The target was a HigB family toxin from Bradyrhizobium sp., the toxin half of a type II toxin-antitoxin system; the sequence used may be one domain of the protein. Toxins of this family typically cleave messenger RNA.

Target sequence: MVVIGTDIVERFFAERAGHRGIDAARAQYRAWLAIAEASEWRTPQDVKRSHPKASILKGGRVVFNIKANDYRLIALVQYRDGVLMIRFFGDHDDYDKVDAETV

The binder was a nanobody, a single antibody domain that contacts its target mainly through three loops, CDR1 to CDR3. Both chains were numbered sequentially from their first residue.

Starting binder sequence: EVQLVESGGGLVQPGGSLRLSCAASGRTDSIEFMGWFRQAPGQEREFVALIYWDSGSTDYSDSAKGRFTISRDNAKNTVYLQMNSLKPEDTGVYFCAALVEDEDNTLYWGQGTQVTVSS

The two are predicted to dock like this:
Amino acid sequence: MVVIGTDIVERFFAERAGHRGIDAARAQYRAWLAIAEASEWRTPQDVKRSHPKASILKGGRVVFNIKANDYRLIALVQYRDGVLMIRFFGDHDDYDKVDAETV
Amino acid sequence: EVQLVESGGGLVQPGGSLRLSCAASGRTDSIEFMGWFRQAPGQEREFVALIYWDSGSTDYSDSAKGRFTISRDNAKNTVYLQMNSLKPEDTGVYFCAALVEDEDNTLYWGQGTQVTVSS
């Protein structure tokens, strides 16, 4: 997949530099990014095959768990074009404040 | 309902410069961002740069940082890509793209413009 919007996630981590566990969380995010960039997801089923715990939402949106349940990544996936757009990255509390289907 | 027309491609020598343009027409009031992707023969399409329409915030691929600059002219509904210090590996078809903020969040594409960097 061609991944765009990675600056959202890198800013999240830069703002929290030195917090306990943040380096491990960033490493898990980068592991996710490497899989996404190497993958050719053409359908939601391809995403579920790669990430069984991902939530498939309407409007081409997918919610990924990063570092178990600690963080949520919301992506807008353009399956026909092979483009994945990161729309949101945050912890559980941040995630409760957004509409995952419209962000 | 958005049409994108690229221009400014051509043949240049290594170290040269080109400026690409992309004019948007149709329902342009809902554009969230515009950007550039490129594709070399036998290669996958790759991201180059984007600009968010309202904020003017930009994002670049690692290969574009420091050499390419994306900018916009809101009055003309036009995005530009200034490409400096061009290398043979920059050769490919450059596609303009626009994300429209609607219920489907449609990604629209231009026809592409050829960029060839060769001695």

The site on the target combined a nonpolar strand surface (V2, I4, L76, V83, M85) with charged residues around it: D7, R11, E40, R61, D81 and R87. In the starting model, binder residues F33 (CDR1), L50 (CDR2) and the framework pair F37 and F47 all rested on target I4. L99 and L107 of CDR3 covered M85 and the Q78/V83 patch respectively, while E32 of CDR1 formed a salt bridge with R87. Structures and binding outcomes alike were computed, and nothing here was measured. Each mutant was compared with the best design up to that point, called the baseline.

The first mutant combined F33L in CDR1 with L107V in CDR3. Predicted affinity after F33L and L107V stood far below that of the baseline, which was kept. F33 had packed against target I4 and M85, and L107 against Q78 and V83. The model did not settle on a placement for the mutant, so its new contacts are unknown. Both replacements were smaller, which may have left the nonpolar surface less well filled.

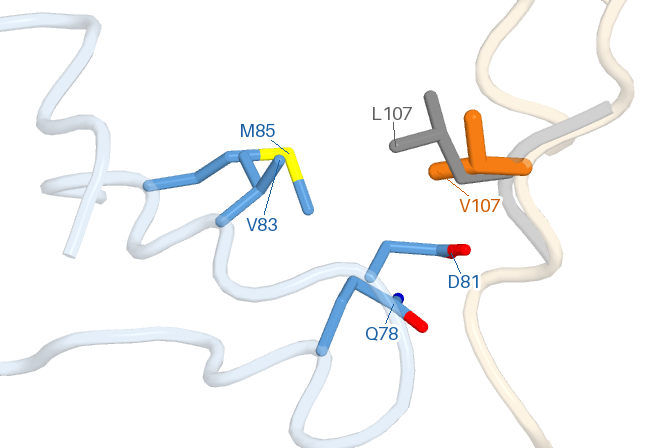
The L107V mutation laid onto the earlier design's pose, near target residues Q78, D81, V83 and M85 (old side chain gray, new one orange, target residues blue). Only one of the repeated predictions is pictured each time, with dashes for its possible hydrogen bonds; the text counts only contacts that most of the models share.

The second mutant carried L107Y alone. Once L107Y was introduced, the modelled interaction between binder and target weakened greatly, and the baseline stayed as it was. Again no reliable pose emerged. Tyrosine is larger than leucine and carries a polar hydroxyl, so it may have suited the space beside Q78 and V83 poorly.

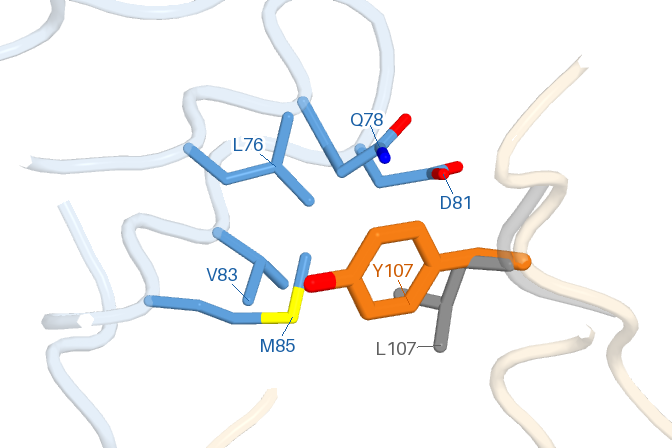
The L107Y mutation laid onto the earlier design's pose, with target residues L76, Q78, D81, V83 and M85.

The third mutation, L50R, lay in CDR2. The predicted outcome of L50R for engagement of the target was a large loss, and the mutation was dropped. L50 had packed on I4; arginine's position could not be modelled with confidence. A likely reason is that a charged side chain was a poor substitute for a nonpolar one facing isoleucine.

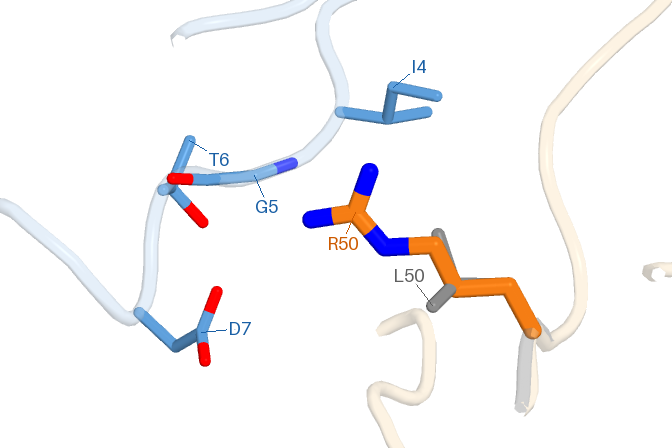
The L50R mutation laid onto the earlier design's pose, with target residues I4, G5, T6 and D7.

The fourth mutant paired two CDR1 mutations, E32H and F33L. The variant was predicted to be strongly affinity-lowering, and the baseline was retained. E32 had formed the salt bridge with target R87, and F33 had covered I4 and M85. Histidine cannot supply the negative charge of glutamate, which may have contributed, but the pair does not show which mutation did the harm.

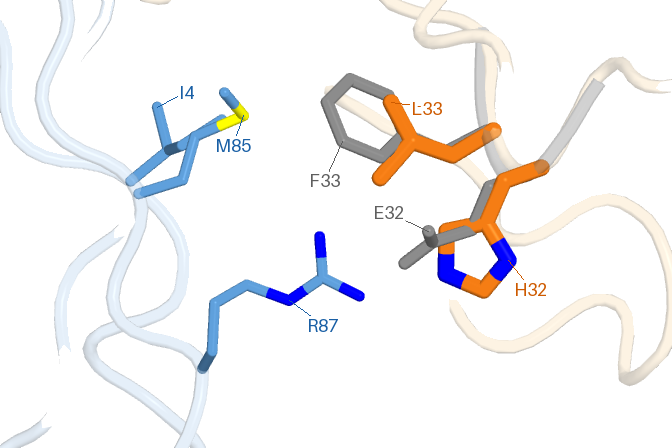
The E32H and F33L mutations laid onto the earlier design's pose, with target residues I4, M85 and R87.

The fifth mutant joined E32D in CDR1 to D59Y in CDR2. Per the model, E32D with D59Y probably impaired recognition of the target, and by a wide margin; neither mutation was carried forward. Aspartate kept the charge opposite R87 but on a shorter side chain, whereas tyrosine removed the acid that had packed against D7. With no dependable pose, the loss could not be divided between them.

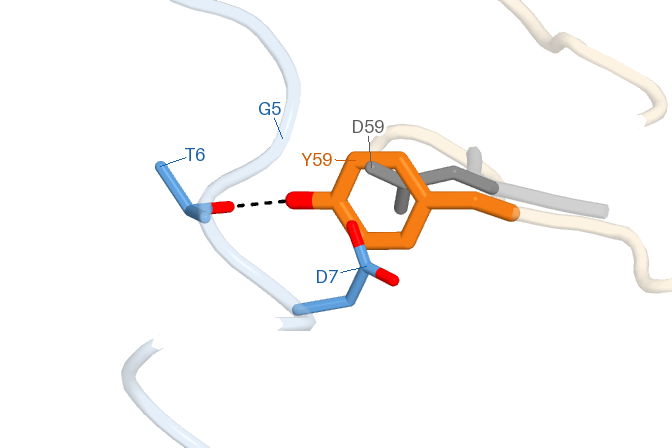
The D59Y mutation, with target residues G5, T6 and D7.

The sixth mutant tested L107V by itself. Modelled in complex with the target, the L107V mutant was seemingly a much weaker binder, and the baseline stood. This mutation alone was therefore enough for a large predicted loss, leaving the share of F33L in the first mutant undetermined. Valine is nonpolar like leucine but shorter, so reach towards Q78 and V83 may have mattered.

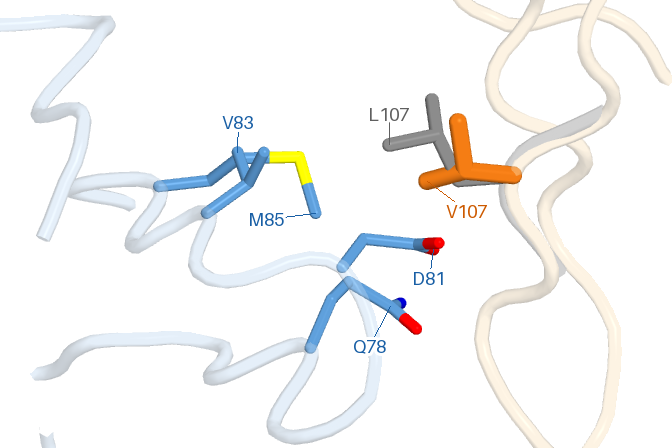
The L107V mutation laid onto the earlier design's pose, with target residues Q78, D81, V83 and M85.

The seventh mutation, D59L, isolated the CDR2 position. Predicted affinity after D59L stood far below that of the baseline, which was left unchanged. The result was not obvious from the contacts: D59 packed against D7, a residue of the same charge, yet removing its charge did not help. Leucine could not be placed confidently, and the cause remained unclear.

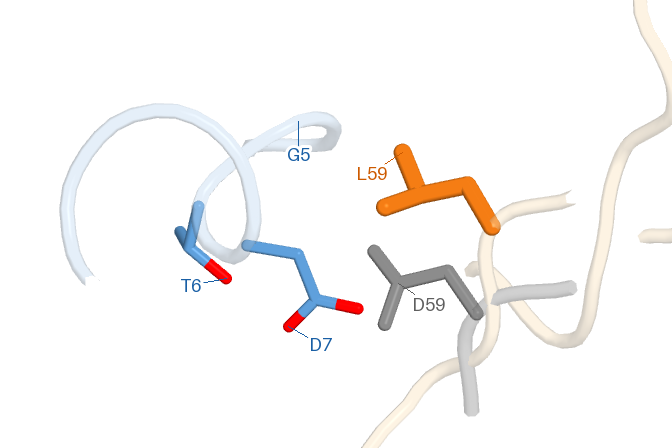
The D59L mutation, with target residues G5, T6 and D7.

The eighth mutation, D104Y, fell in CDR3. Once D104Y was introduced, the predicted interaction persisted essentially unaltered, and the baseline was not replaced. D104 had made only marginal contact with target Q78, and Y104 made no lasting contact at all. A side chain so little involved probably had little to lose.

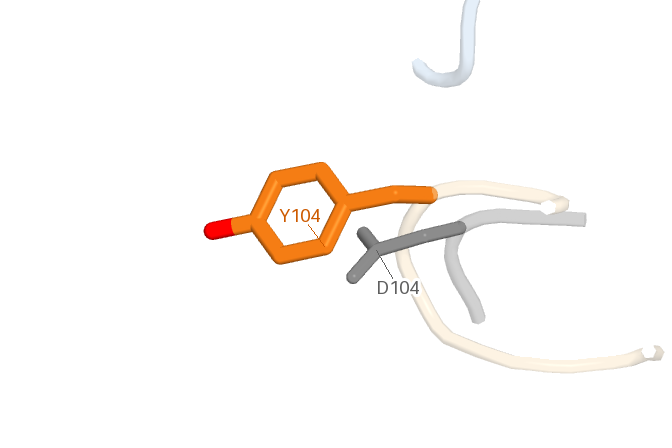
The D104Y mutation, with no target residue close enough to be drawn.

The ninth mutation, S57R, lay in CDR2. The predicted outcome of S57R for engagement of the target was an improvement, and the mutant became the new baseline. S57 had no stable contact with the target. R57 came close to R11, but two positive charges would be expected to repel, so this contact does not explain the gain.

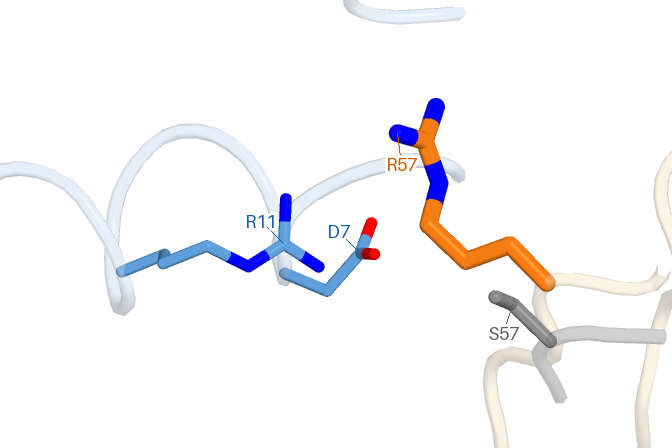
The S57R mutation, with target residues D7 and R11.

The tenth mutation, L50Y, was made in the R57 background. The variant was predicted to be affinity-lowering, though the loss was smaller than most before it, and the baseline was kept. Y50 still packed on I4, and added contact with G5 and a hydrogen bond to D7. More contacts thus did not mean better predicted binding; the bulkier, more polar side chain may have fitted less comfortably.

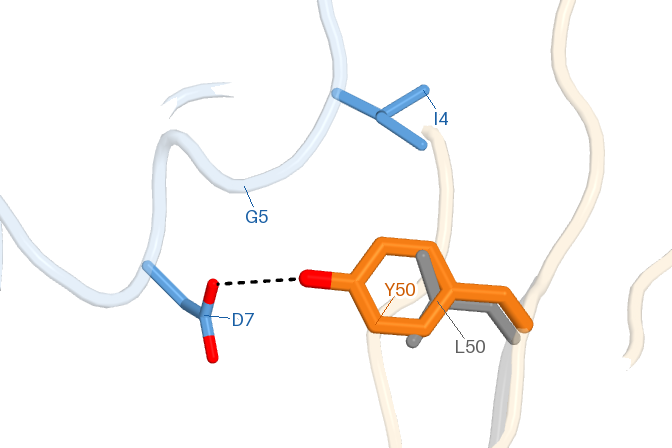
The L50Y mutation, with target residues I4, G5 and D7.

The eleventh mutant combined R57S, a return to the original residue, with L107F. Per the model, R57S with L107F probably impaired recognition of the target severely, and both were rejected. Position 57 lost its approach to R11, while F107 still packed on Q78 and V83. The contacts do not account for so large a loss, nor do they assign it to either mutation.

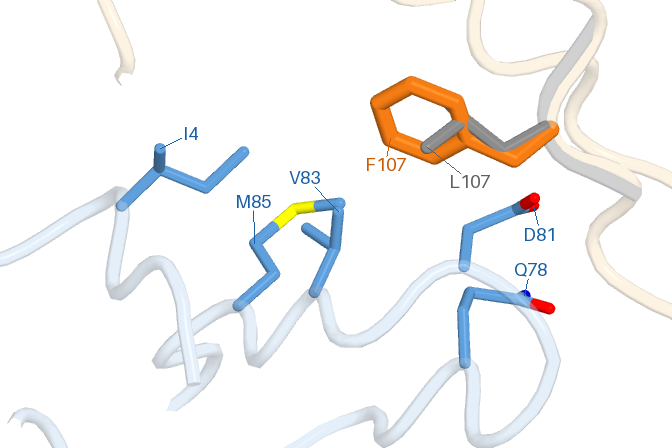
The L107F mutation, with target residues I4, Q78, D81, V83 and M85.

The twelfth mutant carried N105M and L107Q, both in CDR3. Modelled in complex with the target, it was seemingly a far weaker binder, and the baseline remained. N105 had packed on L76 and hydrogen-bonded to Q78 through its own backbone; L107 had covered Q78 and V83. No trustworthy pose was available. Polar glutamine may have suited the nonpolar part of this patch poorly, but the effects were not separated.

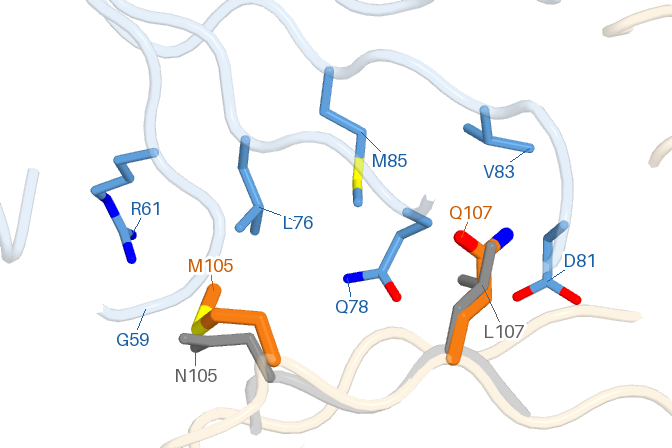
The N105M and L107Q mutations laid onto the earlier design's pose, with target residues G59, R61, L76, Q78, D81, V83 and M85.

The thirteenth mutant paired F33W with R57S. Predicted affinity after F33W and R57S stood level with that of the baseline, which was retained. W33 kept the contacts with I4 and M85, as might be expected of another large aromatic residue, although L50 no longer packed on I4. Whether opposing effects cancelled out could not be told.

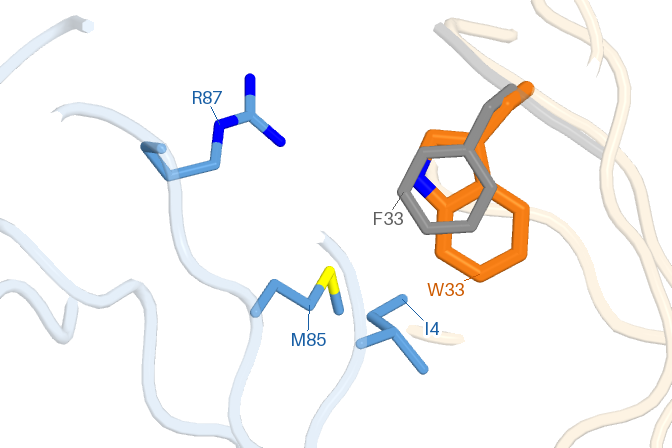
The F33W mutation, with target residues I4, M85 and R87.

The fourteenth mutant joined L50M in CDR2 to N105D in CDR3. Once L50M and N105D were introduced, the predicted interaction strengthened, and both entered the baseline. M50 preserved the nonpolar contact with I4. D105 gave up packing on L76 but kept its backbone hydrogen bond to Q78 and gained a salt bridge with R61. That opposite-charge pairing is a plausible source of the gain, though the two mutations were not tested apart.

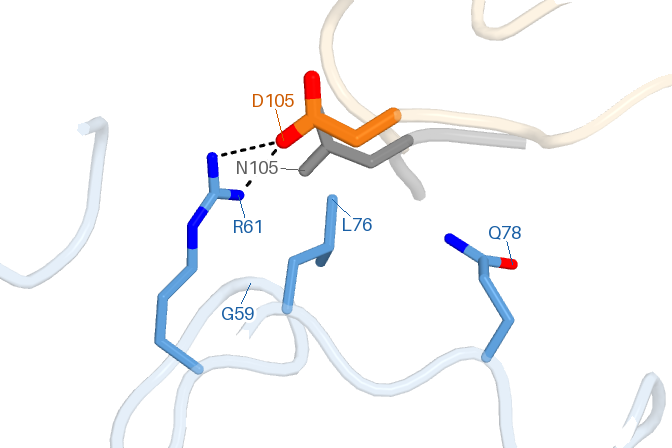
The N105D mutation, with target residues G59, R61, L76 and Q78.

The fifteenth mutation, L99I, altered CDR3. The predicted outcome of L99I for engagement of the target was a large loss, and leucine was kept. L99 had packed on L76 and M85, whereas I99 only grazed them. New packing of D105 on L76 and of L107 on D81 did not compensate. The differently branched side chain probably filled this nonpolar spot less well.

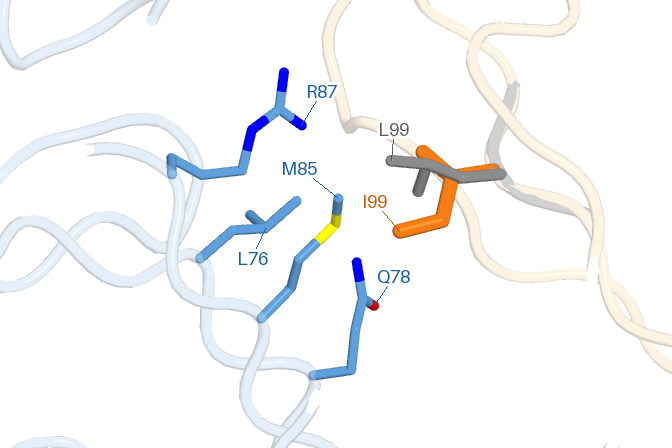
The L99I mutation, with target residues L76, Q78, M85 and R87.

The sixteenth mutant combined L99I with L107Y. The variant was predicted to be strongly affinity-lowering, and the baseline was unchanged. Its pose was too uncertain to read contacts from. Each mutation had already brought a large predicted loss alone, so the result was consistent with both positions favouring leucine.

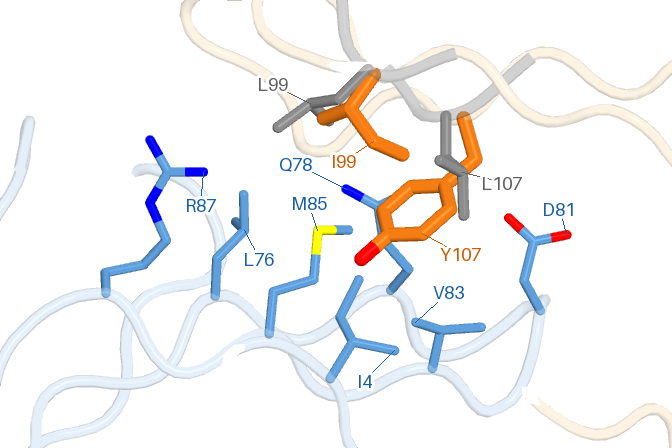
The L99I and L107Y mutations laid onto the earlier design's pose, with target residues I4, L76, Q78, D81, V83, M85 and R87.

The seventeenth mutation, D59E, kept the acid but lengthened it. Per the model, D59E probably left recognition of the target intact, and D59 was retained. The E59 side chain hydrogen-bonded to T6 and to the backbone of G5, T6 and D7, yet remained near the like charge of D7. The additional hydrogen bonds brought no predicted benefit; that repulsion may have offset them.

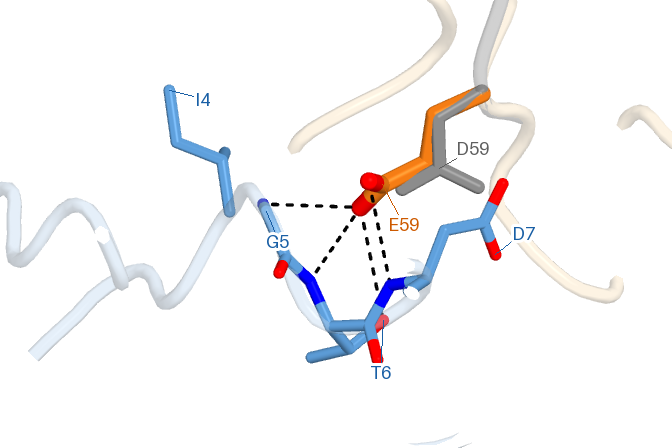
The D59E mutation, with target residues I4, G5, T6 and D7.

The eighteenth mutation was E101L in CDR3. Modelled in complex with the target, the E101L mutant was seemingly a stronger binder, and it replaced the baseline. E101 had no stable contact; L101 touched R61 and R87 only lightly, while E32 now also packed on R87 and D105 on R61. Leucine may have helped by adding nonpolar surface beside the carbon chains of these arginines.

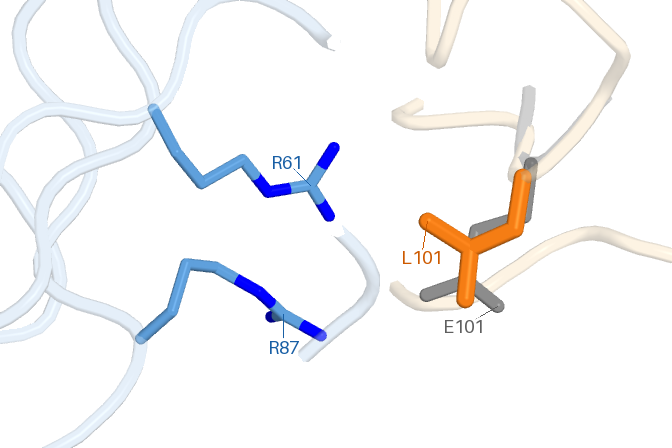
The E101L mutation, with target residues R61 and R87.

This last mutant was the best design overall, carrying L50M, S57R, E101L and N105D. Its predicted binding was far better than that of the starting design. In its model, R57 formed a salt bridge with D7 while still lying against R11.

Final binder sequence: EVQLVESGGGLVQPGGSLRLSCAASGRTDSIEFMGWFRQAPGQEREFVAMIYWDSGRTDYSDSAKGRFTISRDNAKNTVYLQMNSLKPEDTGVYFCAALVLDEDDTLYWGQGTQVTVSS

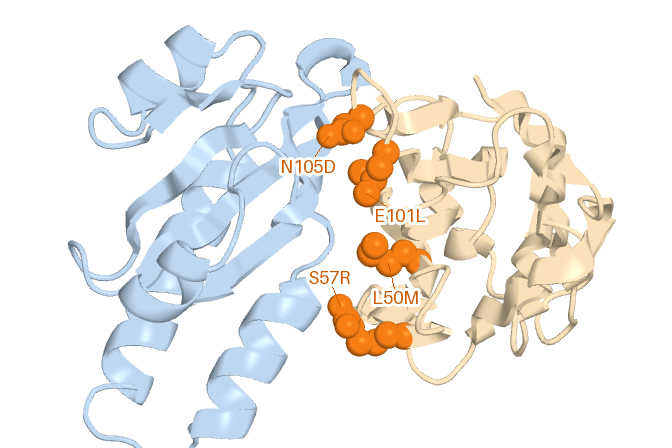
The whole final complex, target pale blue and binder pale orange, with the side chains that differ from the start as orange spheres.

Taken together, the predictions favored a nonpolar core bordered by well-placed charges. Leucine was preferred at binder position 107, against Q78, V83 and M85: valine and tyrosine each failed alone, and phenylalanine and glutamine failed in combinations. Position 99, facing L76 and M85, likewise favored leucine over isoleucine. Position 50, on I4, called for a flexible nonpolar side chain; arginine and tyrosine were unfavorable, while methionine arrived in an improved pair. At position 33 a large aromatic residue appeared suitable, although leucine was tried only in company.

Among the charged positions, 59 favored an acid, with aspartate and glutamate equivalent and leucine poor. Arginine at 57 was favored beside D7, and aspartate at 105 probably helped by pairing with R61. Glutamate at 32 matched R87, but its replacements were never isolated. Leucine at 101 was favored near R61 and R87, whereas position 104 mattered little. The predictions advised against reshaping the leucine contacts of CDR3, placing a charge against I4, or judging a mutation by its number of contacts alone.